The starting design is an antibody Fv modelled against a 4Fe-4S ferredoxin from Actinomycetes, with both chains touching the target. The structures and binding effects described here are a model's predictions, plausible perhaps, but never measured.

The target sequence: MSRPRSTPSECTSKSPAGTAIPLIDRNRCEGKEDCMVVCPYDVFEIRRLTEEEREGMSLLGTLKSWAHGYRQAVVVRPADCHACGLCVKACPENAIKLQRSDRPAEAG

The starting design: VH: QVQLQQSGTELKKPGASVKISCKATGYTFTDYYMEWIKQRPGHGLEWIGEINPGNGNINYNENFKGKATFTANTSSNTVYMQLSSLTSEDSAVYYCARELHLTEIAYWGQGTLVTVSA VL: DIVMTQSQKFMSTSVGDRVSVTCKASQNVNYLLAWYQEKPGQSPKTLIYSVDNRHSGVPDRFTGSASGTDFTLTITNVQSEDLAEYFCQQALDLPATFGGGTKLEIK

Folding the sequences together gives this model.
Amino acid sequence: MSRPRSTPSECTSKSPAGTAIPLIDRNRCEGKEDCMVVCPYDVFEIRRLTEEEREGMSLLGTLKSWAHGYRQAVVVRPADCHACGLCVKACPENAIKLQRSDRPAEAG
Amino acid sequence: QVQLQQSGTELKKPGASVKISCKATGYTFTDYYMEWIKQRPGHGLEWIGEINPGNGNINYNENFKGKATFTANTSSNTVYMQLSSLTSEDSAVYYCARELHLTEIAYWGQGTLVTVSA
Amino acid sequence: DIVMTQSQKFMSTSVGDRVSVTCKASQNVNYLLAWYQEKPGQSPKTLIYSVDNRHSGVPDRFTGSASGTDFTLTITNVQSEDLAEYFCQQALDLPATFGGGTKLEIK
């Protein structure tokens, strides 16, 4: 089945591209394609996490992700994000937040 | 625990200035925007603007440009808002608030009452 | 600017009831909407962010939902301490904007 994406007009934020980026909670993400399907700017890719990307995951998050082959959503075009929030609502695991691009990577 | 401790009540005359402080504890001060919000009875809540104390980026609501000025001191984990040329319209409670995502707010200060009267 | 409208300024309910506070956005804000609670004599407190995510420490009797540009905060099993004013806020565009508030009274 073809997965039609949202169009740019459905992403109603007027923010310039790259002023915010999605952050993905590695302990929650299960590699579902919902965020990739809804994003009209191709910000996400689903792929296997590298060993570096798995660093810092909780024990439970690691076991959960291992069960899914470490496949998760990865932000590959953060500069093209328009901060519209479609991906936030679409994620069935509530694994995505939007953060200002001028904040450090998830603190803490 | 995250805490935002604001300076105390201010009584001012028209034409004066006031500087409100907001001291942050319990998190990495430079990692988050700080929002400023005005609350007047009958006028609800108004977003004044925000500052990133990590890089100094500031966004003002157009309605408050020239009225409000933000600064931050990373040595003391404190943000400041100065209000200039006070009028009775500036009488309000002012909140600092730490962002959660974008302008969504995670934590609020206790508020600072500013009263402007002749 | 995006206008947030809470058409019900006052609501009355009883302990144990279910009540819904509504908020309408003047345009699509997608899911970048928060709810705040302001109890008498206290500063606001964050209840809900991104439509339906409870902030830390918020009881599960508070839930958020959306239908298009209409947003709802639902309080089930209302408790006496839920006496407060409730505000919605959109976070899609600057300036951030708030609804006018809904005061909930407990009979």

Residues are numbered sequentially along each chain, not by an antibody convention. The heavy chain holds a charged stretch near the target's C-terminus: heavy-chain E35, E50 and E99 form salt bridges with target R100, while heavy-chain Y33, N52 and N55 hydrogen-bond to target D102. Alongside, light-chain N30, Y31, L32 and L92 cover a patch that includes target C84, G85, L86, K89 and L98.

The first mutant combines heavy-chain D31G and H101F with light-chain N53D. D31 lies against target P104 and A107 and bonds to R103 through its backbone, H101 rests on target K97, and N53 grazes target N94. Predicted binding is much stronger, and this becomes the current lead. F101 reaches target L98 as well as K97, D53 forms salt bridges with target R28 and K97, and G31 makes little contact. Charge pairing and hydrophobic packing probably help, though their shares can't be separated.

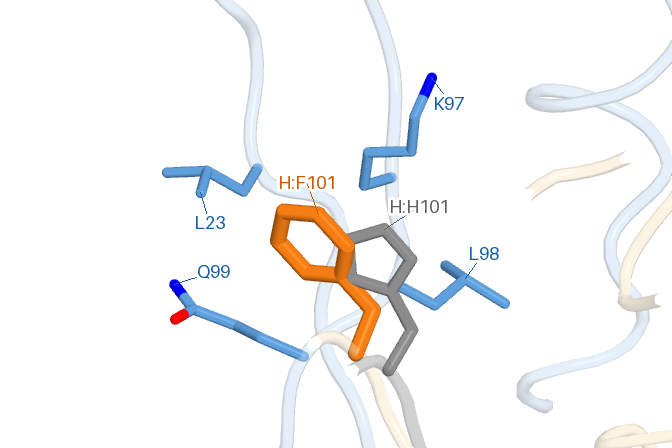
Heavy-chain H101F beside target L23, K97, L98 and Q99, with the old side chain gray, the new one orange and target residues blue. Each close-up shows one of several predicted models, with close polar atoms joined by dashes; some don't hold up in repeat predictions, and the text doesn't count them.

Next come light-chain L32I and L92G. L32 sits against target G85 and L98, and L92 against target S13 and C84. The mutant comes out far behind in the prediction, and no reliable bound structure emerges. Isoleucine branches closer to the backbone and glycine has no side chain, so either could loosen the fit.

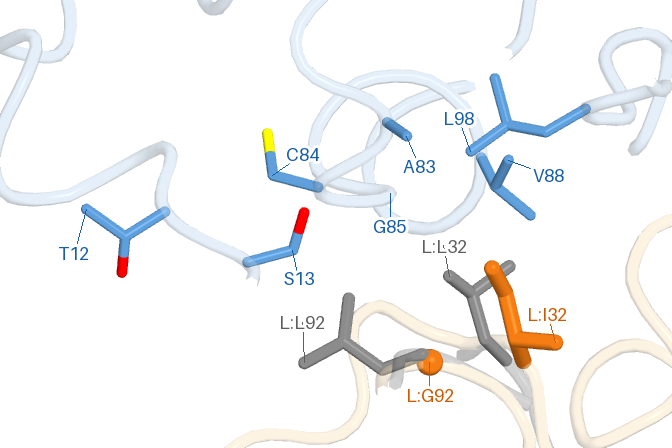
Light-chain L32I and L92G, overlaid on the lead's pose near target S13, C84, G85 and L98.

Heavy-chain G31Y and Y33Q replace a glycine that skims target R103, P104 and A107, and a tyrosine that lies against target R100 and hydrogen-bonds to D102. Predicted affinity is far lower. The antibody's placement is uncertain, but glutamine probably cannot supply the ring's broad contact, and a tyrosine at 31 may crowd the target loop.

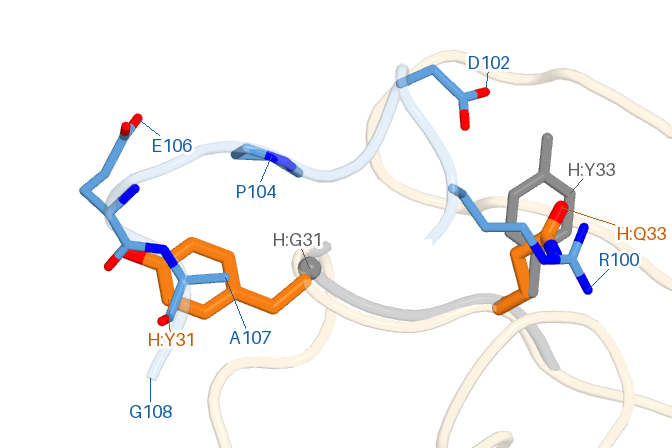
Heavy-chain G31Y and Y33Q, overlaid on the lead's pose near target R100, D102, P104 and A107.

Heavy-chain T28E and N57H alter the rim, where T28 brushes target A107 and G108 and N57 just reaches target D102. This pair is expected to reduce affinity sharply. There is no dependable model of the complex, and such faint original contacts don't explain the loss.

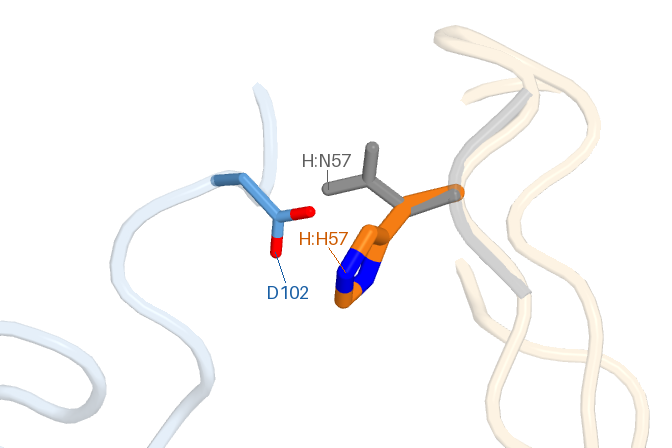
Heavy-chain N57H, overlaid on the lead's pose beside target D102.

Another mutant joins heavy-chain T30I to light-chain L32N and S50T. T30 hardly meets target P104, L32 covers target G85 and L98, and S50 leans on target K97. It is predicted to bind much more weakly, in no well-defined orientation. A polar asparagine facing a nonpolar patch is one plausible cause.

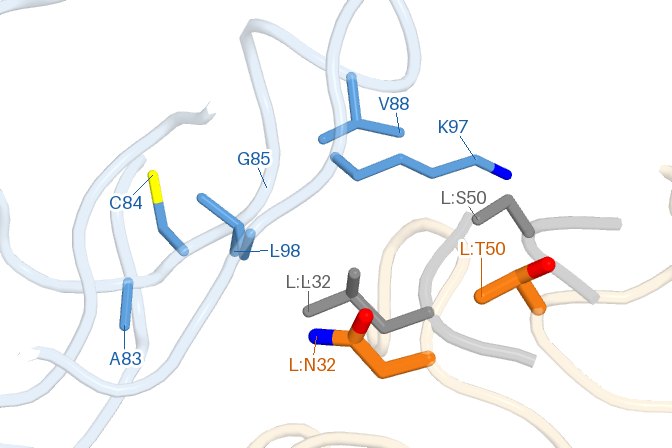
Light-chain L32N and S50T near target G85, V88, K97 and L98.

Light-chain N30G and Y31T change neighbors in CDR-L1. N30 hydrogen-bonds to the backbone of target C84 and touches G85 and L86, while Y31 lies along target V88 and K89. Predicted binding is far weaker than the current lead's. The new contacts are unclear, but both side chains shrink, presumably leaving this surface less well covered.

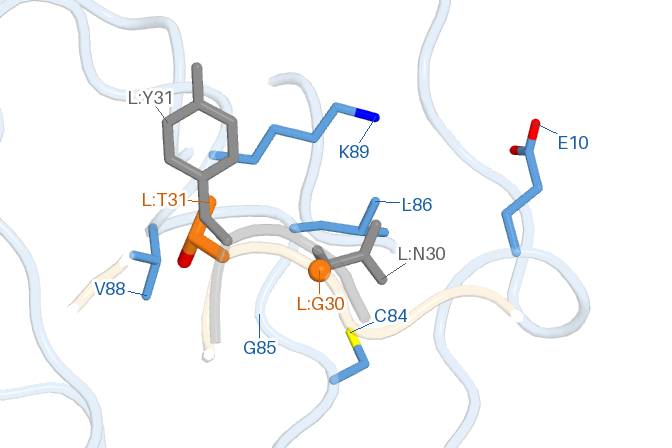
Light-chain N30G and Y31T, overlaid on the lead's pose near target C84, G85, L86, V88 and K89.

In CDR-H3, heavy-chain L102F comes with T103N. L102 touches target L98 and makes a backbone hydrogen bond to R100, which T103 only grazes. Predicted affinity is essentially unchanged, so the current lead stays. F102 spreads across target T19, A20, L98 and R100, but heavy-chain F101 loses its contact with target L98. The gain and loss may cancel.

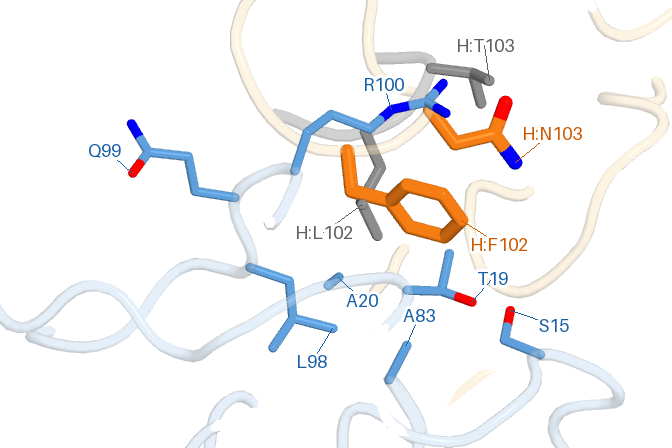
Heavy-chain L102F and T103N beside target T19, A20, L98 and R100.

Heavy-chain E99W is paired with light-chain N30F. E99 forms a salt bridge with target R100, and N30 bonds to the backbone of target C84. The prediction puts this mutant far behind and cannot settle on a binding mode. Both substitutions put a bulky ring where a polar group had a specific partner, which likely costs bonds and adds crowding.

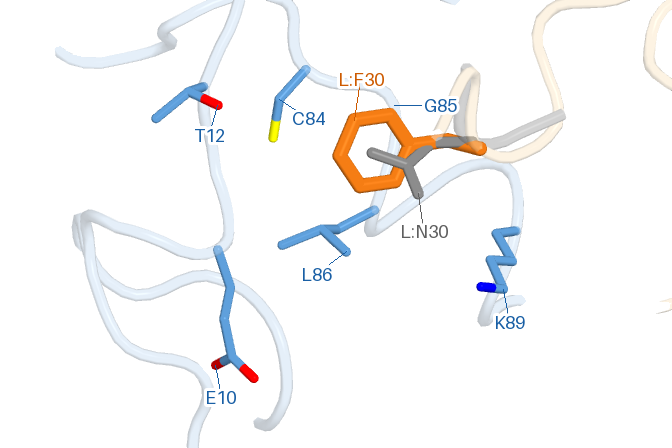
Light-chain N30F, overlaid on the lead's pose near target C84, G85, L86 and K89.

Heavy-chain N55R and F101N replace a hydrogen-bond partner of target D102 and the ring resting on target K97 and L98. Predicted binding is weaker. The antibody shifts: R55 bonds to target Q99 and the R100 backbone, and N101 touches target V88 and bonds to the L98 backbone. Heavy-chain Y33 loses its hold on target D102, suggesting that the new bonds don't repay the disruption.

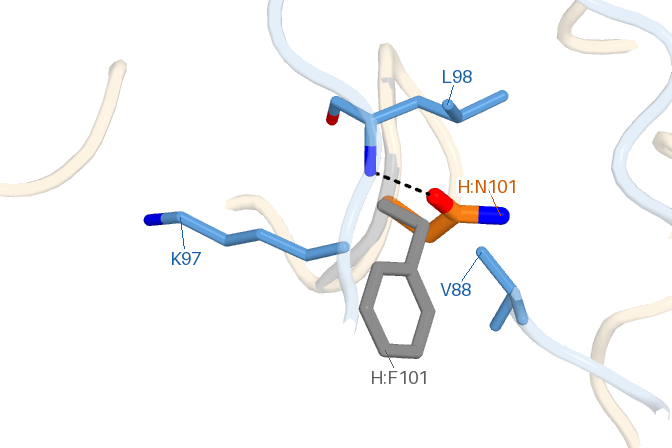
Heavy-chain F101N near target V88, K97 and L98, with the lead overlaid on the new pose.

Light-chain D53Y and D93S exchange two aspartates. D53 pairs with target R28 and K97, while D93 touches target K14 and bonds to its backbone. The mutant is predicted to bind more weakly. Y53 hydrogen-bonds to target D25, R28 and the N94 backbone, S93 scarcely reaches target K14, and light-chain L32 comes off target G85 and L98. Neutral hydrogen bonds seem not to make up for the lost salt bridges and packing.

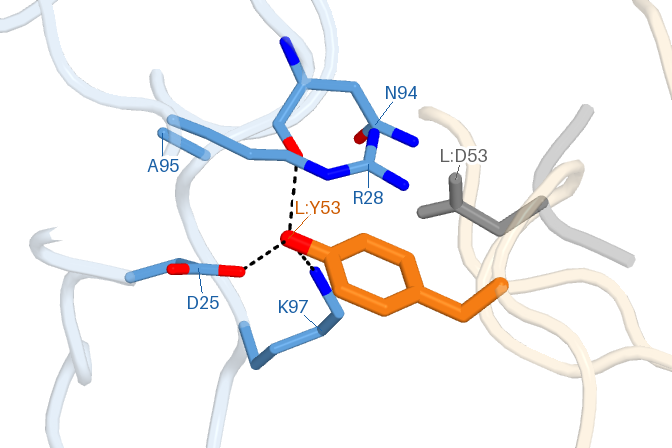
Light-chain D53Y among target D25, R28, N94 and K97.

Heavy-chain E50F and light-chain L92F put a phenylalanine in each chain. E50 is a salt-bridge partner of target R100, and L92 sits on target S13 and C84. Expected affinity is much lower, with no trustworthy placement on the target. Phenylalanine cannot balance the arginine's charge, and it may also be too large for position 92.

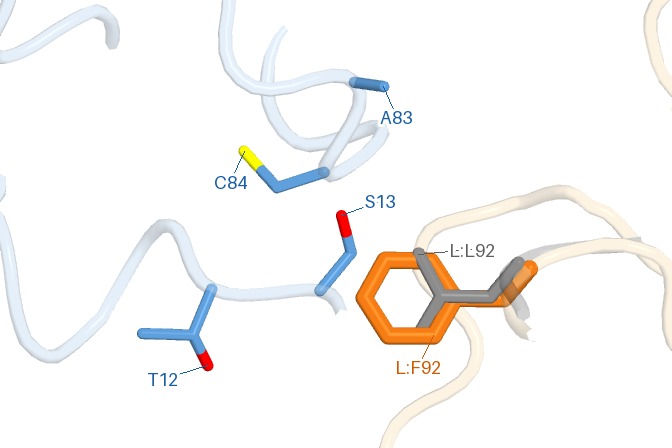
Light-chain L92F, overlaid on the lead's pose near target T12, S13, A83 and C84.

Heavy-chain E99D arrives with light-chain D52L. In the current lead, E99 pairs with target R100 and D52 hydrogen-bonds to target N94. This mutant comes out ahead in the prediction and becomes the current lead, adding both substitutions to the earlier three. D99 forms salt bridges with both target R100 and R103, and L52 rests against target N94, which now bonds to light-chain D53. The heavy-chain L100 backbone also gains a bond to target Q99. The shorter acid may fit the arginines better, though either substitution could be responsible.

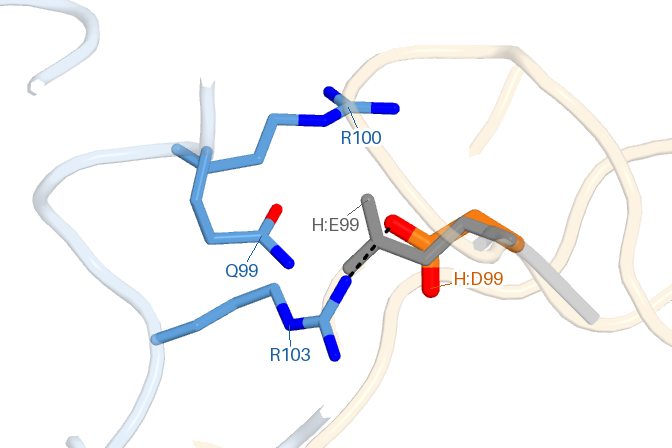
Heavy-chain E99D beside target Q99, R100 and R103.

The next mutant carries heavy-chain L102Y and light-chain Y31F. L102 contacts target L98, Q99 and R100, and Y31 lines target V88 and K89. Predicted affinity is lower. F31 keeps the old contacts, and Y102 reaches target T19, A20 and A83 and bonds to S15. However, heavy-chain N52 loses its bond to the target D102 backbone, and heavy-chain L100 its bond to target Q99. Accommodating the tyrosine may disturb these neighbors.

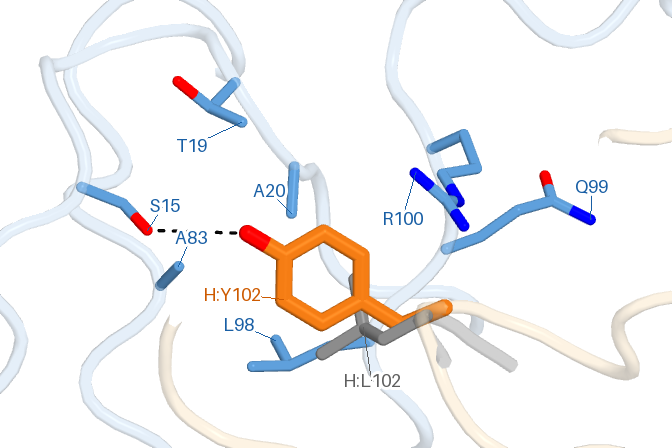
Heavy-chain L102Y among target S15, T19, A20, A83, L98 and R100.

Heavy-chain L102F is now combined with light-chain N30G and D53T. L102 lies against target L98 and Q99, N30 bonds to the target C84 backbone, and D53 engages target R28, K97 and N94. Together they are expected to reduce affinity greatly. F102 again finds target T19 and A20, but G30 and T53 are left with only glancing contacts. Since L102F appeared earlier in a neutral mutant, the light-chain losses are the likelier cause.

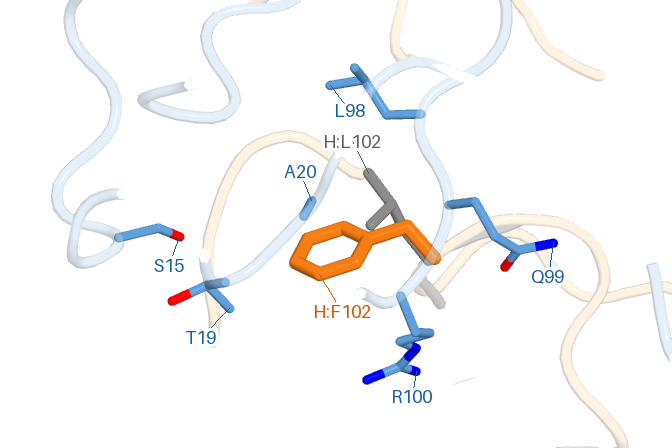
Heavy-chain L102F near target T19, A20, L98 and R100.

Light-chain L32S and S50Q change the leucine over target G85 and L98 and the serine beside target K97. Predicted binding is much weaker. Q50 still touches target K97, but S32 hardly reaches target L98. Light-chain N30 also slips off target L86, and light-chain L92 off target C84, so the leucine may help seat the surrounding loops.

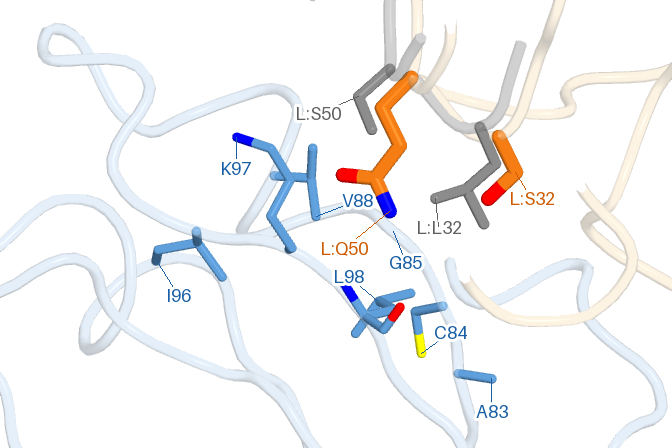
Light-chain L32S and S50Q near target C84, G85, K97 and L98.

Heavy-chain F101G goes with light-chain D93F. F101 spans target K97, L98 and Q99, and D93 bonds to the backbone of target K14. In the prediction, the mutant falls far behind the current lead. G101 makes almost no contact, F93 rests on target T12 instead, and heavy-chain L100 and L102 lose contacts with target Q99. Removing the ring probably leaves CDR-H3 poorly supported, and the lost K14 bond may add to the cost.

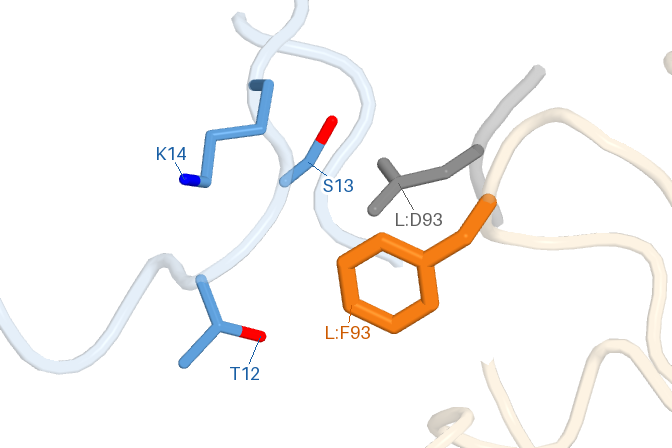
Light-chain D93F beside target T12, S13 and K14.

Light-chain Y49N and D53S both concern target K97: the framework residue Y49 lies against it, and D53 pairs with it and with target R28. The mutant is predicted to bind far more weakly. Its bound geometry is unresolved, but the lysine would presumably lose both an aromatic neighbor and a countercharge.

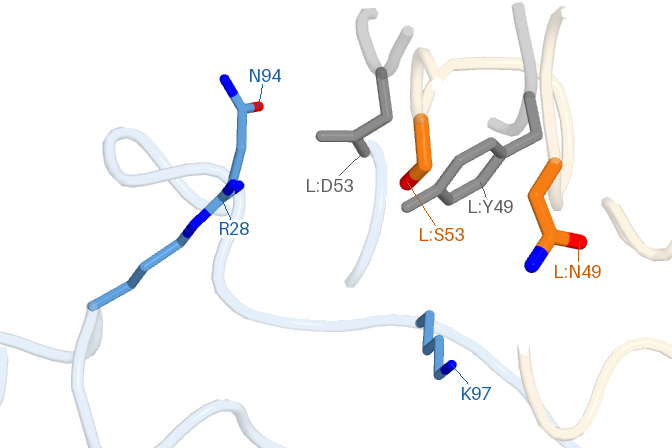
Light-chain Y49N and D53S near target R28, N94 and K97.

Heavy-chain F101S and light-chain N30F replace the ring on target K97, L98 and Q99 and the asparagine that meets target C84, G85, L86 and K89. Predicted affinity is far lower, and no convincing complex forms in the model. Serine is probably too small for the first site, and phenylalanine cannot make the side-chain hydrogen bond at the second.

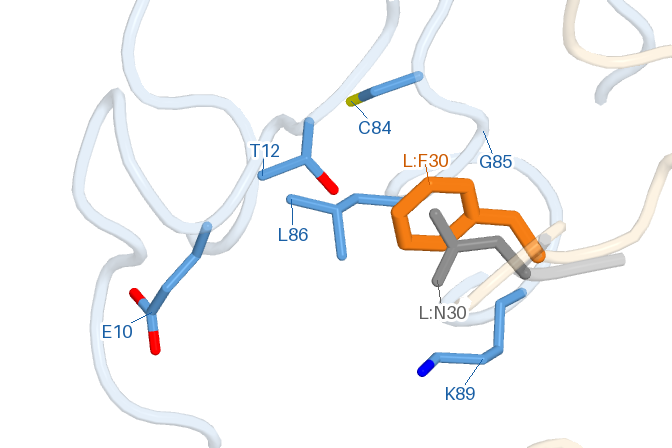
Light-chain N30F, overlaid on the lead's pose beside target C84, G85, L86 and K89.

The best design overall carries heavy-chain D31G, E99D and H101F with light-chain D52L and N53D, and it is predicted to bind much more tightly than the starting design.

Its sequence: VH: QVQLQQSGTELKKPGASVKISCKATGYTFTGYYMEWIKQRPGHGLEWIGEINPGNGNINYNENFKGKATFTANTSSNTVYMQLSSLTSEDSAVYYCARDLFLTEIAYWGQGTLVTVSA VL: DIVMTQSQKFMSTSVGDRVSVTCKASQNVNYLLAWYQEKPGQSPKTLIYSVLDRHSGVPDRFTGSASGTDFTLTITNVQSEDLAEYFCQQALDLPATFGGGTKLEIK

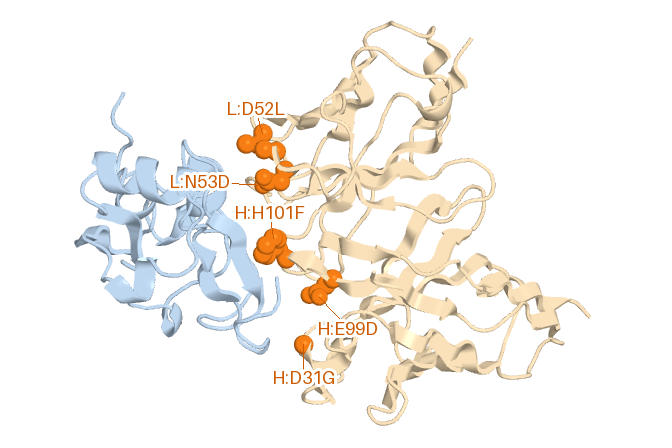
The whole final complex, with the target pale blue, the binder pale orange and side chains that differ from the start as orange spheres.

Against this target, the predictions favor acids facing its basic residues: heavy-chain E35, E50 and D99 around target R100, with D99 also reaching R103, and light-chain D53 between target R28 and K97. They also favor keeping specific hydrogen bonds, from heavy-chain Y33, N52 and N55 to target D102, and from light-chain N30 and D93 to the target backbone at C84 and K14.

For packing, the preferred arrangement is an aromatic ring at heavy-chain 101 over target K97 and L98, leucines at light-chain 32 and 92 around target G85 and C84, and tyrosines at light-chain 31 and 49 against target K89 and K97. Leucine suffices at heavy-chain 102, where mutants with larger rings touch more of the target without a predicted gain.

The predictions argue against neutralizing the salt-bridging acids, trading the hydrophobic anchors for small or polar residues, and putting either glycine or a bulky ring at light-chain 30. Because every mutant changes several residues at once, these preferences are firmest where different mutants agree, as at light-chain 30, 32 and 53 and heavy-chain 101.